A methionine sits in the middle of the site studied here, on a helix lined with other greasy side chains and flanked by loops that mix polar and nonpolar residues. It belongs to an SRPBCC family protein, and the binder facing it is a 64-residue minibinder that makes contact through two helices.

Target sequence: MGQQLPHLQISRLCKAMPEAVYDLLADLQSHLEWAGVRQTRDFHLASLEAPPGPAAVGTTFSSTGVIPMSRRRWSDRSTVSVADRPLKFEITTQARAGERNPMTAVYRHTYEISPAAGGSRVTYSLTQLSITNPMLRWALPGLGRMTWLMTPTYAGRGLRNLLALAEERDSPTLAVRPSSVVAGSPIHTEEM

Starting binder: SKEERLREMRAILKSWEKNFKKLEKVYNKLKKEGKASPALRELYRSSKENIALAKFWIEMVEEL

Backbone model:
Amino acid sequence: MGQQLPHLQISRLCKAMPEAVYDLLADLQSHLEWAGVRQTRDFHLASLEAPPGPAAVGTTFSSTGVIPMSRRRWSDRSTVSVADRPLKFEITTQARAGERNPMTAVYRHTYEISPAAGGSRVTYSLTQLSITNPMLRWALPGLGRMTWLMTPTYAGRGLRNLLALAEERDSPTLAVRPSSVVAGSPIHTEEM
Amino acid sequence: SKEERLREMRAILKSWEKNFKKLEKVYNKLKKEGKASPALRELYRSSKENIALAKFWIEMVEEL
Repeated sequence: MGQQLPHLQISRLCKAMPEAVYDLLADLQSHLEWAGVRQTRDFHLASLEAPPGPAAVGTTFSSTGVIPMSRRRWSDRSTVSVADRPLKFEITTQARAGERNPMTAVYRHTYEISPAAGGSRVTYSLTQLSITNPMLRWALPGLGRMTWLMTPTYAGRGLRNLLALAEERDSPTLAVRPSSVVAGSPIHTEEM
Repeated sequence: SKEERLREMRAILKSWEKNFKKLEKVYNKLKKEGKASPALRELYRSSKENIALAKFWIEMVEEL
């Protein structure tokens, strides 16, 4: 309904300093590394086209992703709406899945970063601004709700991956790496 | 909670499967008669795909 926008908020502690976390967020190329999840059972980024260097308000970028169990891909067009180093980074994303009668959605991703003991507290907020399904409304009642019920799983994994990467770059001698391969390699393999 | 999340997801999926049984019946009849429009074919295909995806999503949540 128009009165309530779905909103999800997840907060985690991170050993990296706020500037390290922010600088990863503003480095749009790194999004393929931490948001291109290695598990093939999730939605994950497959490609990303973004300008180099720190993103600023108004910077646009695009990406594609894999929908598990589907021949379809989603595509995103994103715009940076807040770039307040090191405190806040925000993007608005227009997502499309499907070719002829696509499900479309607009999401707002907000990262708020504050100092905390030994590093940072990072709070990720996701707001579903709209979602449409023009041909499936009658066949699939509650599609928007179903999609929203899955969102915490994807958001939590993405945040953990971001923070793990920030910690590795900010304090490499103390980090336990889950893999010896640096994340973000173009040869990364995803499995289901 | 995880259990409430799953219960709601399963309820939604059940409604989709109920609707799909009806859609599949109509689709198969019209397809056999050569009368399945492109719009009907896409509705059938998309519905089937979304049901499979919802089942996959439920499996993922169950494993958390």

Nothing here was tested at the bench: the structures and the effects on binding all come from computation.

At the start, the binder's M9, I12, W16, A54 and W57 gather around that methionine, the target's M146. The first helix runs along the target's A139 to T153, while the second also reaches its F43 and the loop from I67 to R72. Each design mutates the best binder so far, the incumbent, and is compared with it.

What happens with E42V, E49V and E59D together? The trio is predicted to be tolerated, with no real gain, so the starting binder remains the incumbent. On the second helix, E42 gives up a salt bridge to the target's R72, and the valine rests on its N101. Position 49 trades a hydrogen bond to the target's S70 for packing on I67, while position 59 makes no lasting contact either way. New packing elsewhere may offset the lost polar bonds.

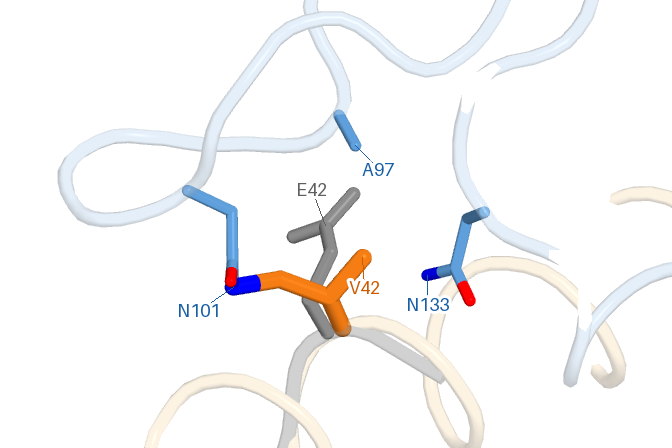
E42V near target A97, N101 and N133, with the old binder laid onto the new pose, the old side chain gray, the new one orange and target residues blue. Here and below, any dashes link polar atoms that lie close in one sampled model; the description keeps to bonds found in a majority of the models.

How do W16N and A39F fare? The predicted effect is negative. W16, on the first helix, spreads over the target's L140, P141, L143 and M146. Asparagine keeps the hydrogen bond to the P141 backbone but packs only against L140. F39 gains contact with the target's M135 and W138, which probably cannot repay the loss of so much buried ring surface.

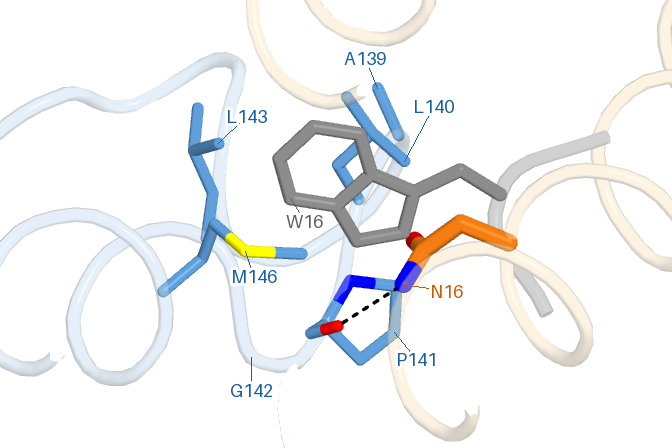
W16N beside the target's A139 to L143 and M146.

What about R5Y, E8D and L13P, all on the first helix? This design is predicted to bind far worse, and it cannot be placed reliably on the target. In the incumbent, R5 hydrogen bonds to the target's T153 and L149 backbone, E8 forms a salt bridge with its R145, and L13 only grazes M146. Proline breaks helical hydrogen bonding, making L13P a natural suspect, though the other mutations may share the blame.

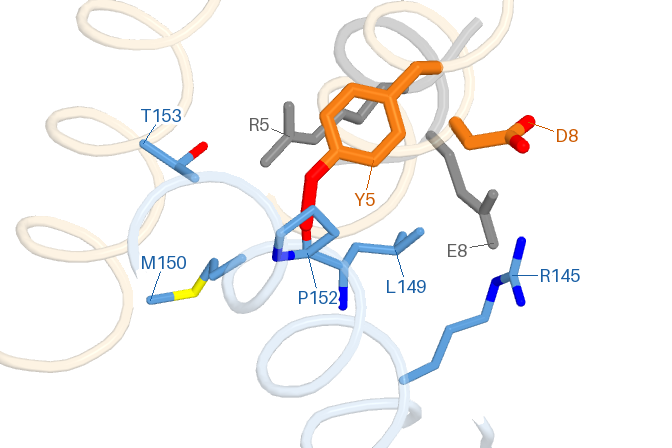
R5Y and E8D with target R145, L149, M150, P152 and T153.

What does L43V do alone? The predicted effect is neutral. The binder's L43 lies against the target's M135 and L136, and the shorter valine holds on to M135 only. Leucine's full reach seems unnecessary here.

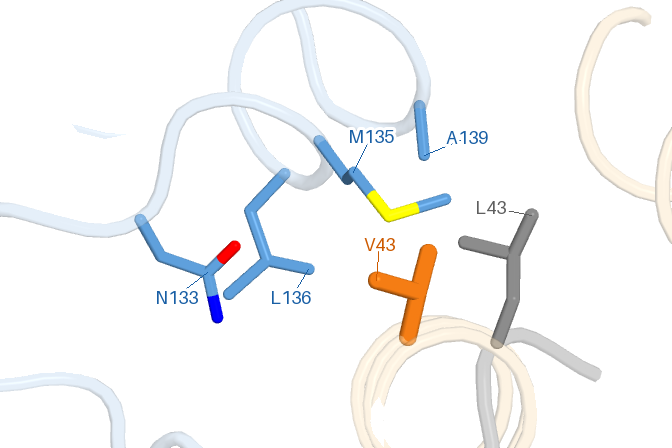
L43V among target N133, M135, L136 and A139.

And L43Q, a polar residue in the same place? It is predicted to be tolerated, and the incumbent stays. Glutamine keeps the contact with the target's L136 and drops M135. That suggests a partly exposed position, where an amide can still reach water.

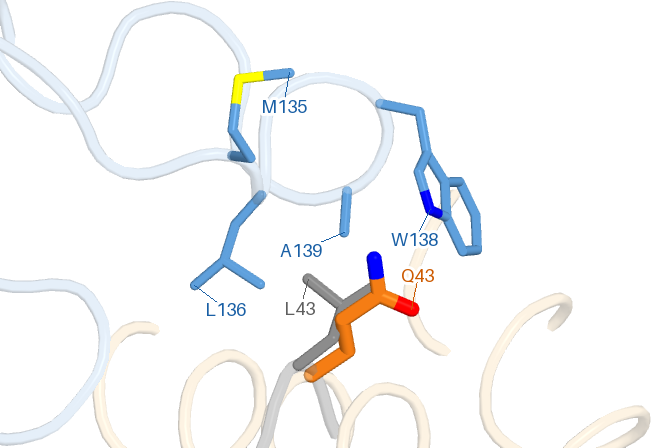
L43Q with target M135, L136, W138 and A139.

How does the binder respond to E8F with L53Q? It is predicted to bind worse. F8 cannot form the salt bridge to the target's R145 and only brushes L149. On the second helix, L53 fits against the target's F43, I67 and P68, whereas glutamine merely skims P68 and M69. Each mutation gives up a chemically well-matched contact, so either could be responsible.

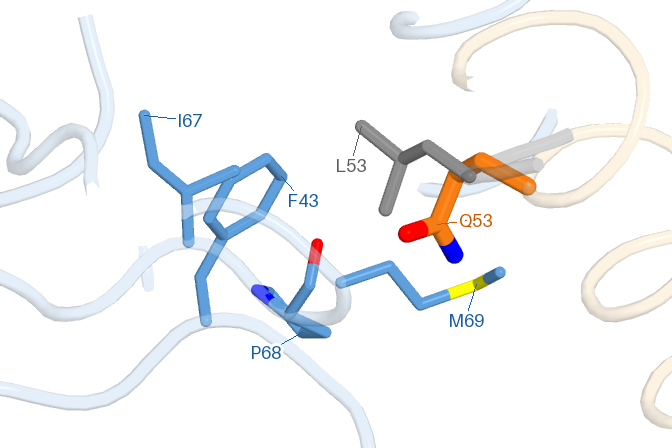
L53Q facing target F43, I67, P68 and M69.

What comes of M9Y, I12H and L13I? The combination is predicted to be severely damaging, leaving no trustworthy binding arrangement. M9 ordinarily nestles among the target's M146, L149 and M150, with I12 against R145 and M146 and L13 at the fringe. Rigid rings with polar atoms plausibly fit this snug, greasy surface poorly, but no single mutation is isolated.

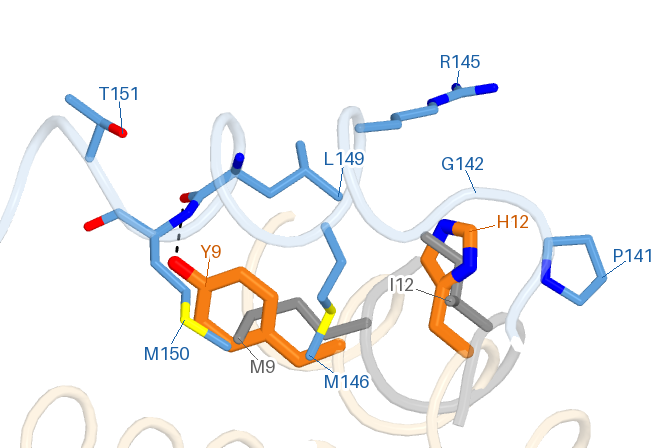
M9Y and I12H near target P141, G142, R145, M146 and L149 to T151.

Where do R5G, M9I and E59K lead? Their predicted effect is negative. Glycine loses R5's hydrogen bonds and nearly all its contact with the target's L149, and it also tends to loosen a helix. I9 still meets the target's M146 and L149 but no longer reaches M150. Position 59 stays off the interface, so the first two mutations are the likelier causes.

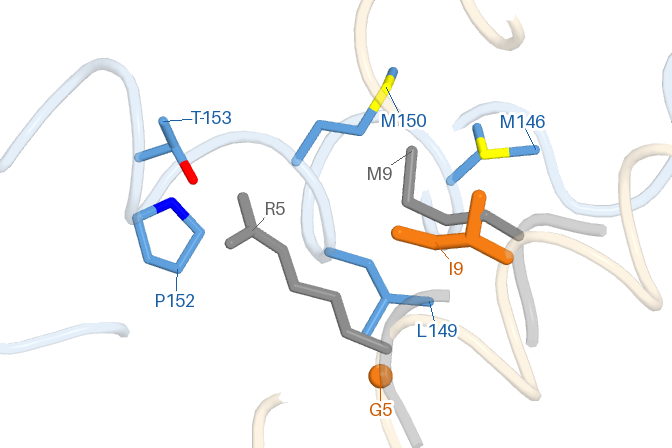
M9I and R5G with target M146, L149, M150, P152 and T153.

What does A39S change? It is predicted to be advantageous, and this design becomes the incumbent. Near the start of the second helix, alanine just touches the target's M135, and serine lightly touches both M135 and R100. A hydroxyl may suit this polar edge, but such faint contacts do not explain the gain.

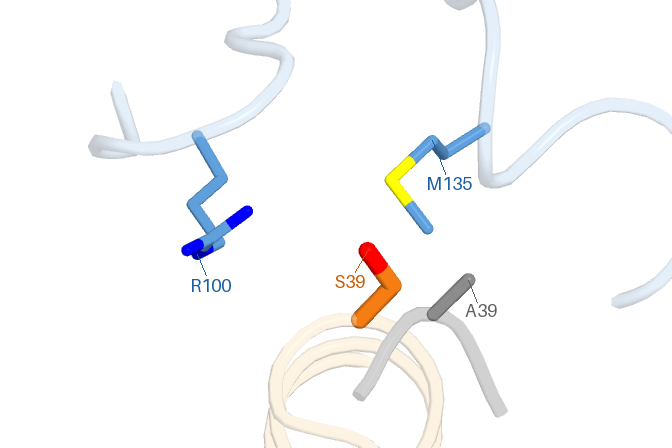
A39S next to target R100 and M135.

How does N19W play out on the first helix? The design is predicted to bind worse. In the incumbent, N19 packs on the target's A139 and hydrogen bonds to the backbone of W138 and A139. Tryptophan abandons these for L140, and the binder's N50 loses its own contact with that leucine. The ring may simply be too large for the spot.

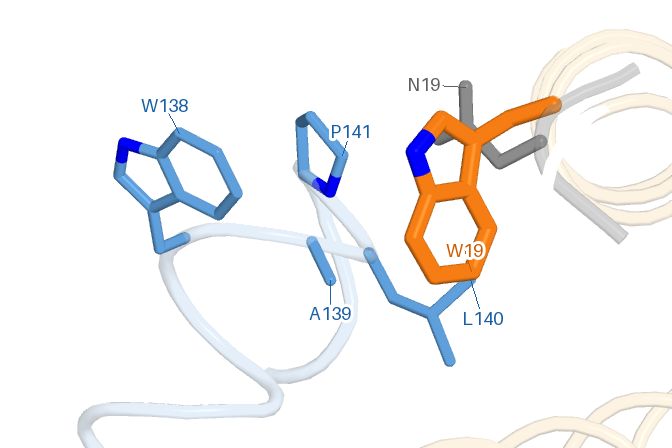
N19W beside the target's W138 to P141.

What is the effect of L53F with E63I? The pair is predicted to be damaging. L53 rests on the target's P68 in this incumbent, while phenylalanine reaches F43, I67 and M150. Meanwhile the binder's W57 loses its packing on the target's M146 and T147 and its hydrogen bond to Y154. Neither residue at 63 holds a contact, so the likely story is that F53 gains surface by crowding W57.

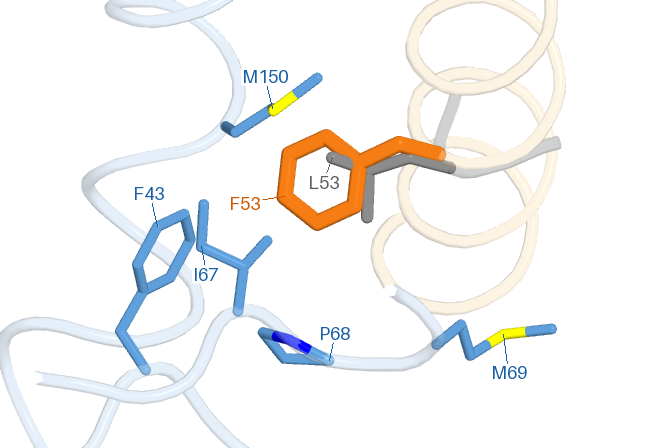
L53F among target F43, I67, P68, M69 and M150.

What follows from W16L, R45D and W57I? The predicted effect is negative. L16 retains only the target's L140. W57 spans the target's F43, M146, T147, M150 and Y154, hydrogen bonding to the tyrosine, but isoleucine reaches just the methionines. R45D removes a positive charge near the target's R72, and any benefit is apparently outweighed by shrinking both tryptophans.

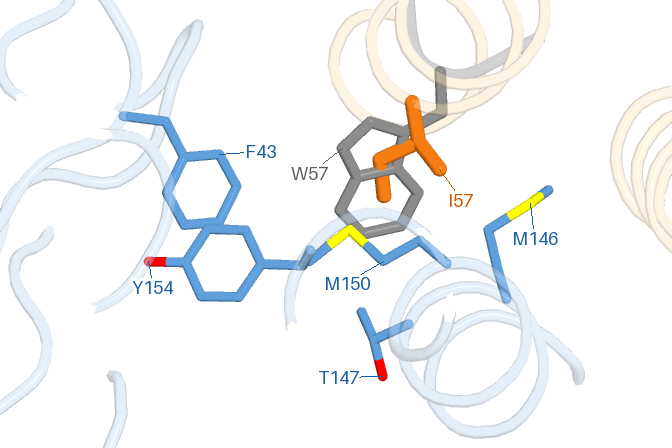
W57I with target F43, M146, T147, M150 and Y154.

How does S47F do on the second helix? It is predicted to bind worse than the incumbent. Serine sits lightly by the target's L136, A139 and L140, and phenylalanine packs against the latter two. However, the binder's W16 loses packing on the target's P141, and its N19 loses packing on A139 and a bond to the W138 backbone. The added bulk seems to displace established contacts.

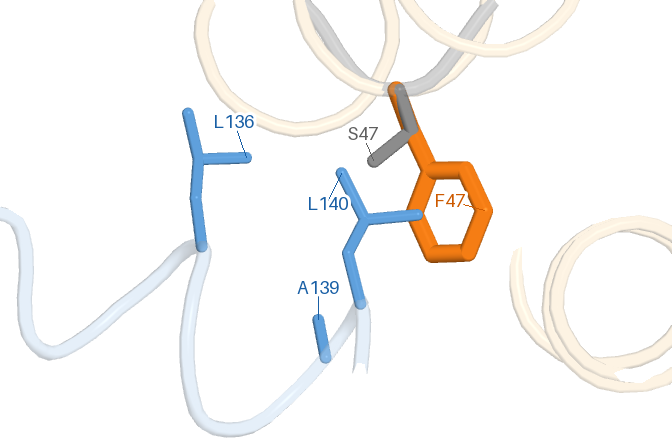
S47F against target L136, A139 and L140.

What do the conservative swaps R5K and E49D bring? The predicted effect is positive, and both join S39 in a new incumbent. K5 keeps arginine's packing and backbone hydrogen bond at the target's L149, though not the bond to T153. D49 keeps the hydrogen bond to the target's S70 and packs against it, but gives up a salt bridge with R72. The binder's S39 and E42 also gain contacts along the target's G98 to N101 loop, so the benefit may come from a small shift in seating.

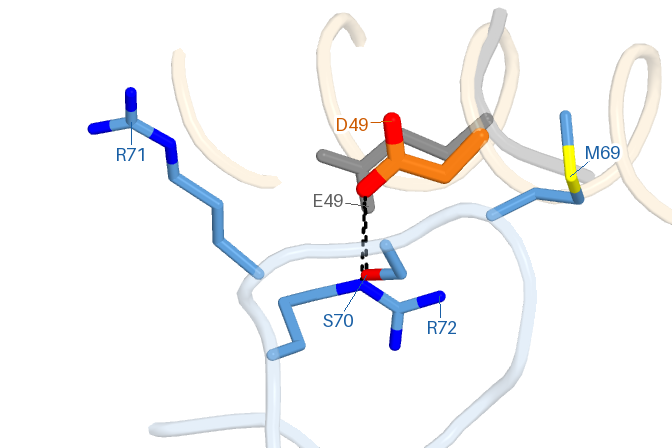
E49D beside the target's M69 to R72.

What if D49E restores the glutamate? The predicted effect is neutral, so the incumbent keeps D49. The longer side chain loses the hydrogen bond to the target's S70 and only skims M69 and S70. That bond appears dispensable, which hints that K5 mattered in the previous gain.

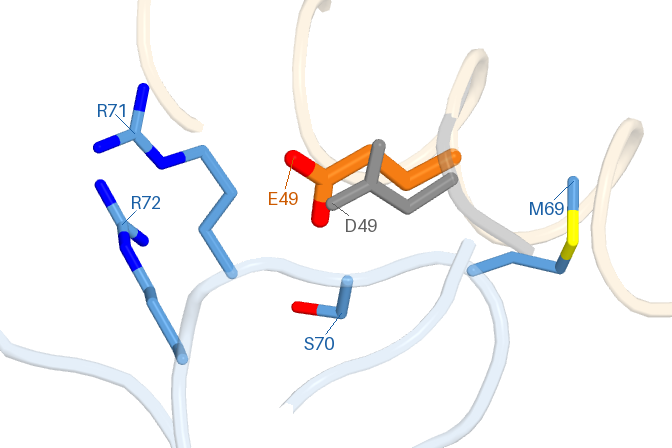
D49E beside the target's M69 to R72.

How do the neighbors L53N and A54E fare? They are predicted to bind much worse, with no dependable placement on the target. In the incumbent, L53 lies on the target's P68 and A54 on its M146. Putting an amide and a larger, charged side chain against these nonpolar surfaces probably costs both packing and contact with water.

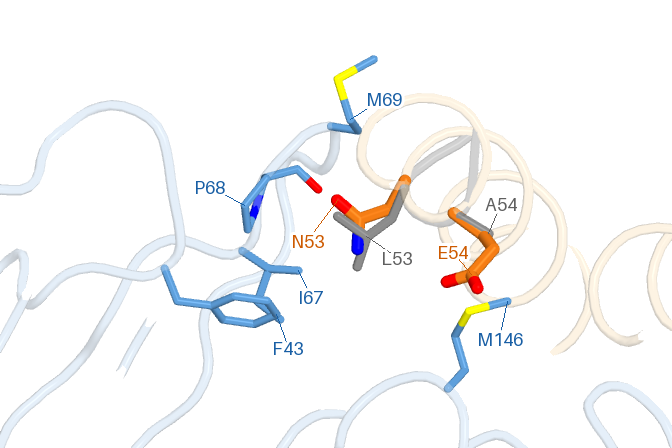
L53N and A54E laid onto the earlier design's pose, with target F43, I67, P68, M69 and M146.

What happens with N19V, N28E and S46T? The set is predicted to be advantageous, and all three are carried forward. V19 replaces hydrogen bonds to the target's backbone with packing on W138 and A139, suggesting that a compact side chain fits where tryptophan did not. S46 made only glancing contacts, whereas T46 hydrogen bonds to the target's R72 and packs on L136. Position 28 stays clear of the target, so V19 and T46 are the likelier contributors, though neither is tested alone.

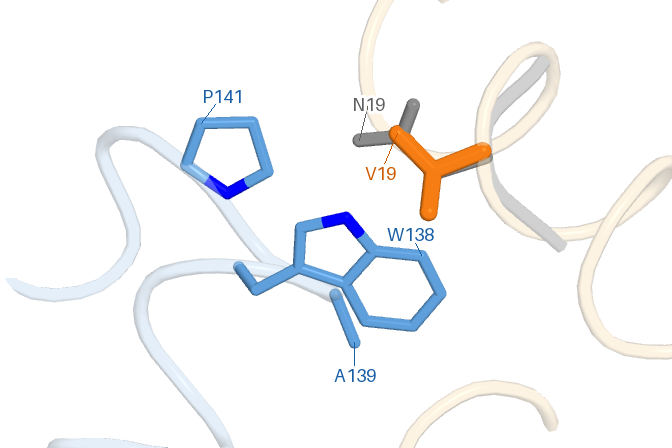
N19V with target W138, A139 and P141.

That design is the best overall. It carries R5K, N19V, N28E, A39S, S46T and E49D, has a confidently modelled interface, and is predicted to bind far better than the starting binder.

Final binder: SKEEKLREMRAILKSWEKVFKKLEKVYEKLKKEGKASPSLRELYRTSKDNIALAKFWIEMVEEL

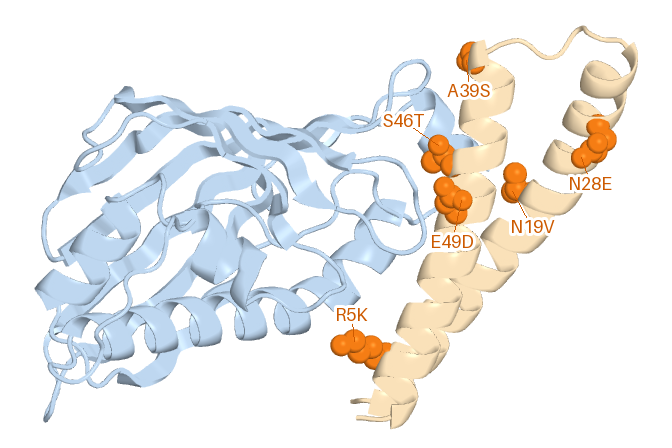
The final complex, with the target pale blue, the binder pale orange and side chains that differ from the start as orange spheres.

The predictions favor a hydrophobic core around the target's M146. On the binder, that means tryptophans at 16 and 57, a flexible methionine at 9, isoleucine at 12, leucine at 53 and a small alanine at 54. Much of this evidence comes from combined mutations, so it supports the group more firmly than any one member.

At the rim, they favor modest side chains matched to their surroundings: lysine at 5 along the target's L149, glutamate at 8 opposite its R145, valine at 19, serine at 39 and threonine at 46. Positions 43 and 49 are more forgiving. What the predictions discourage is shrinking the tryptophans, placing polar or charged groups in the core, putting proline or glycine in the first helix, and adding large rings at 19, 47 or 53, where new contacts come at the expense of their neighbors'.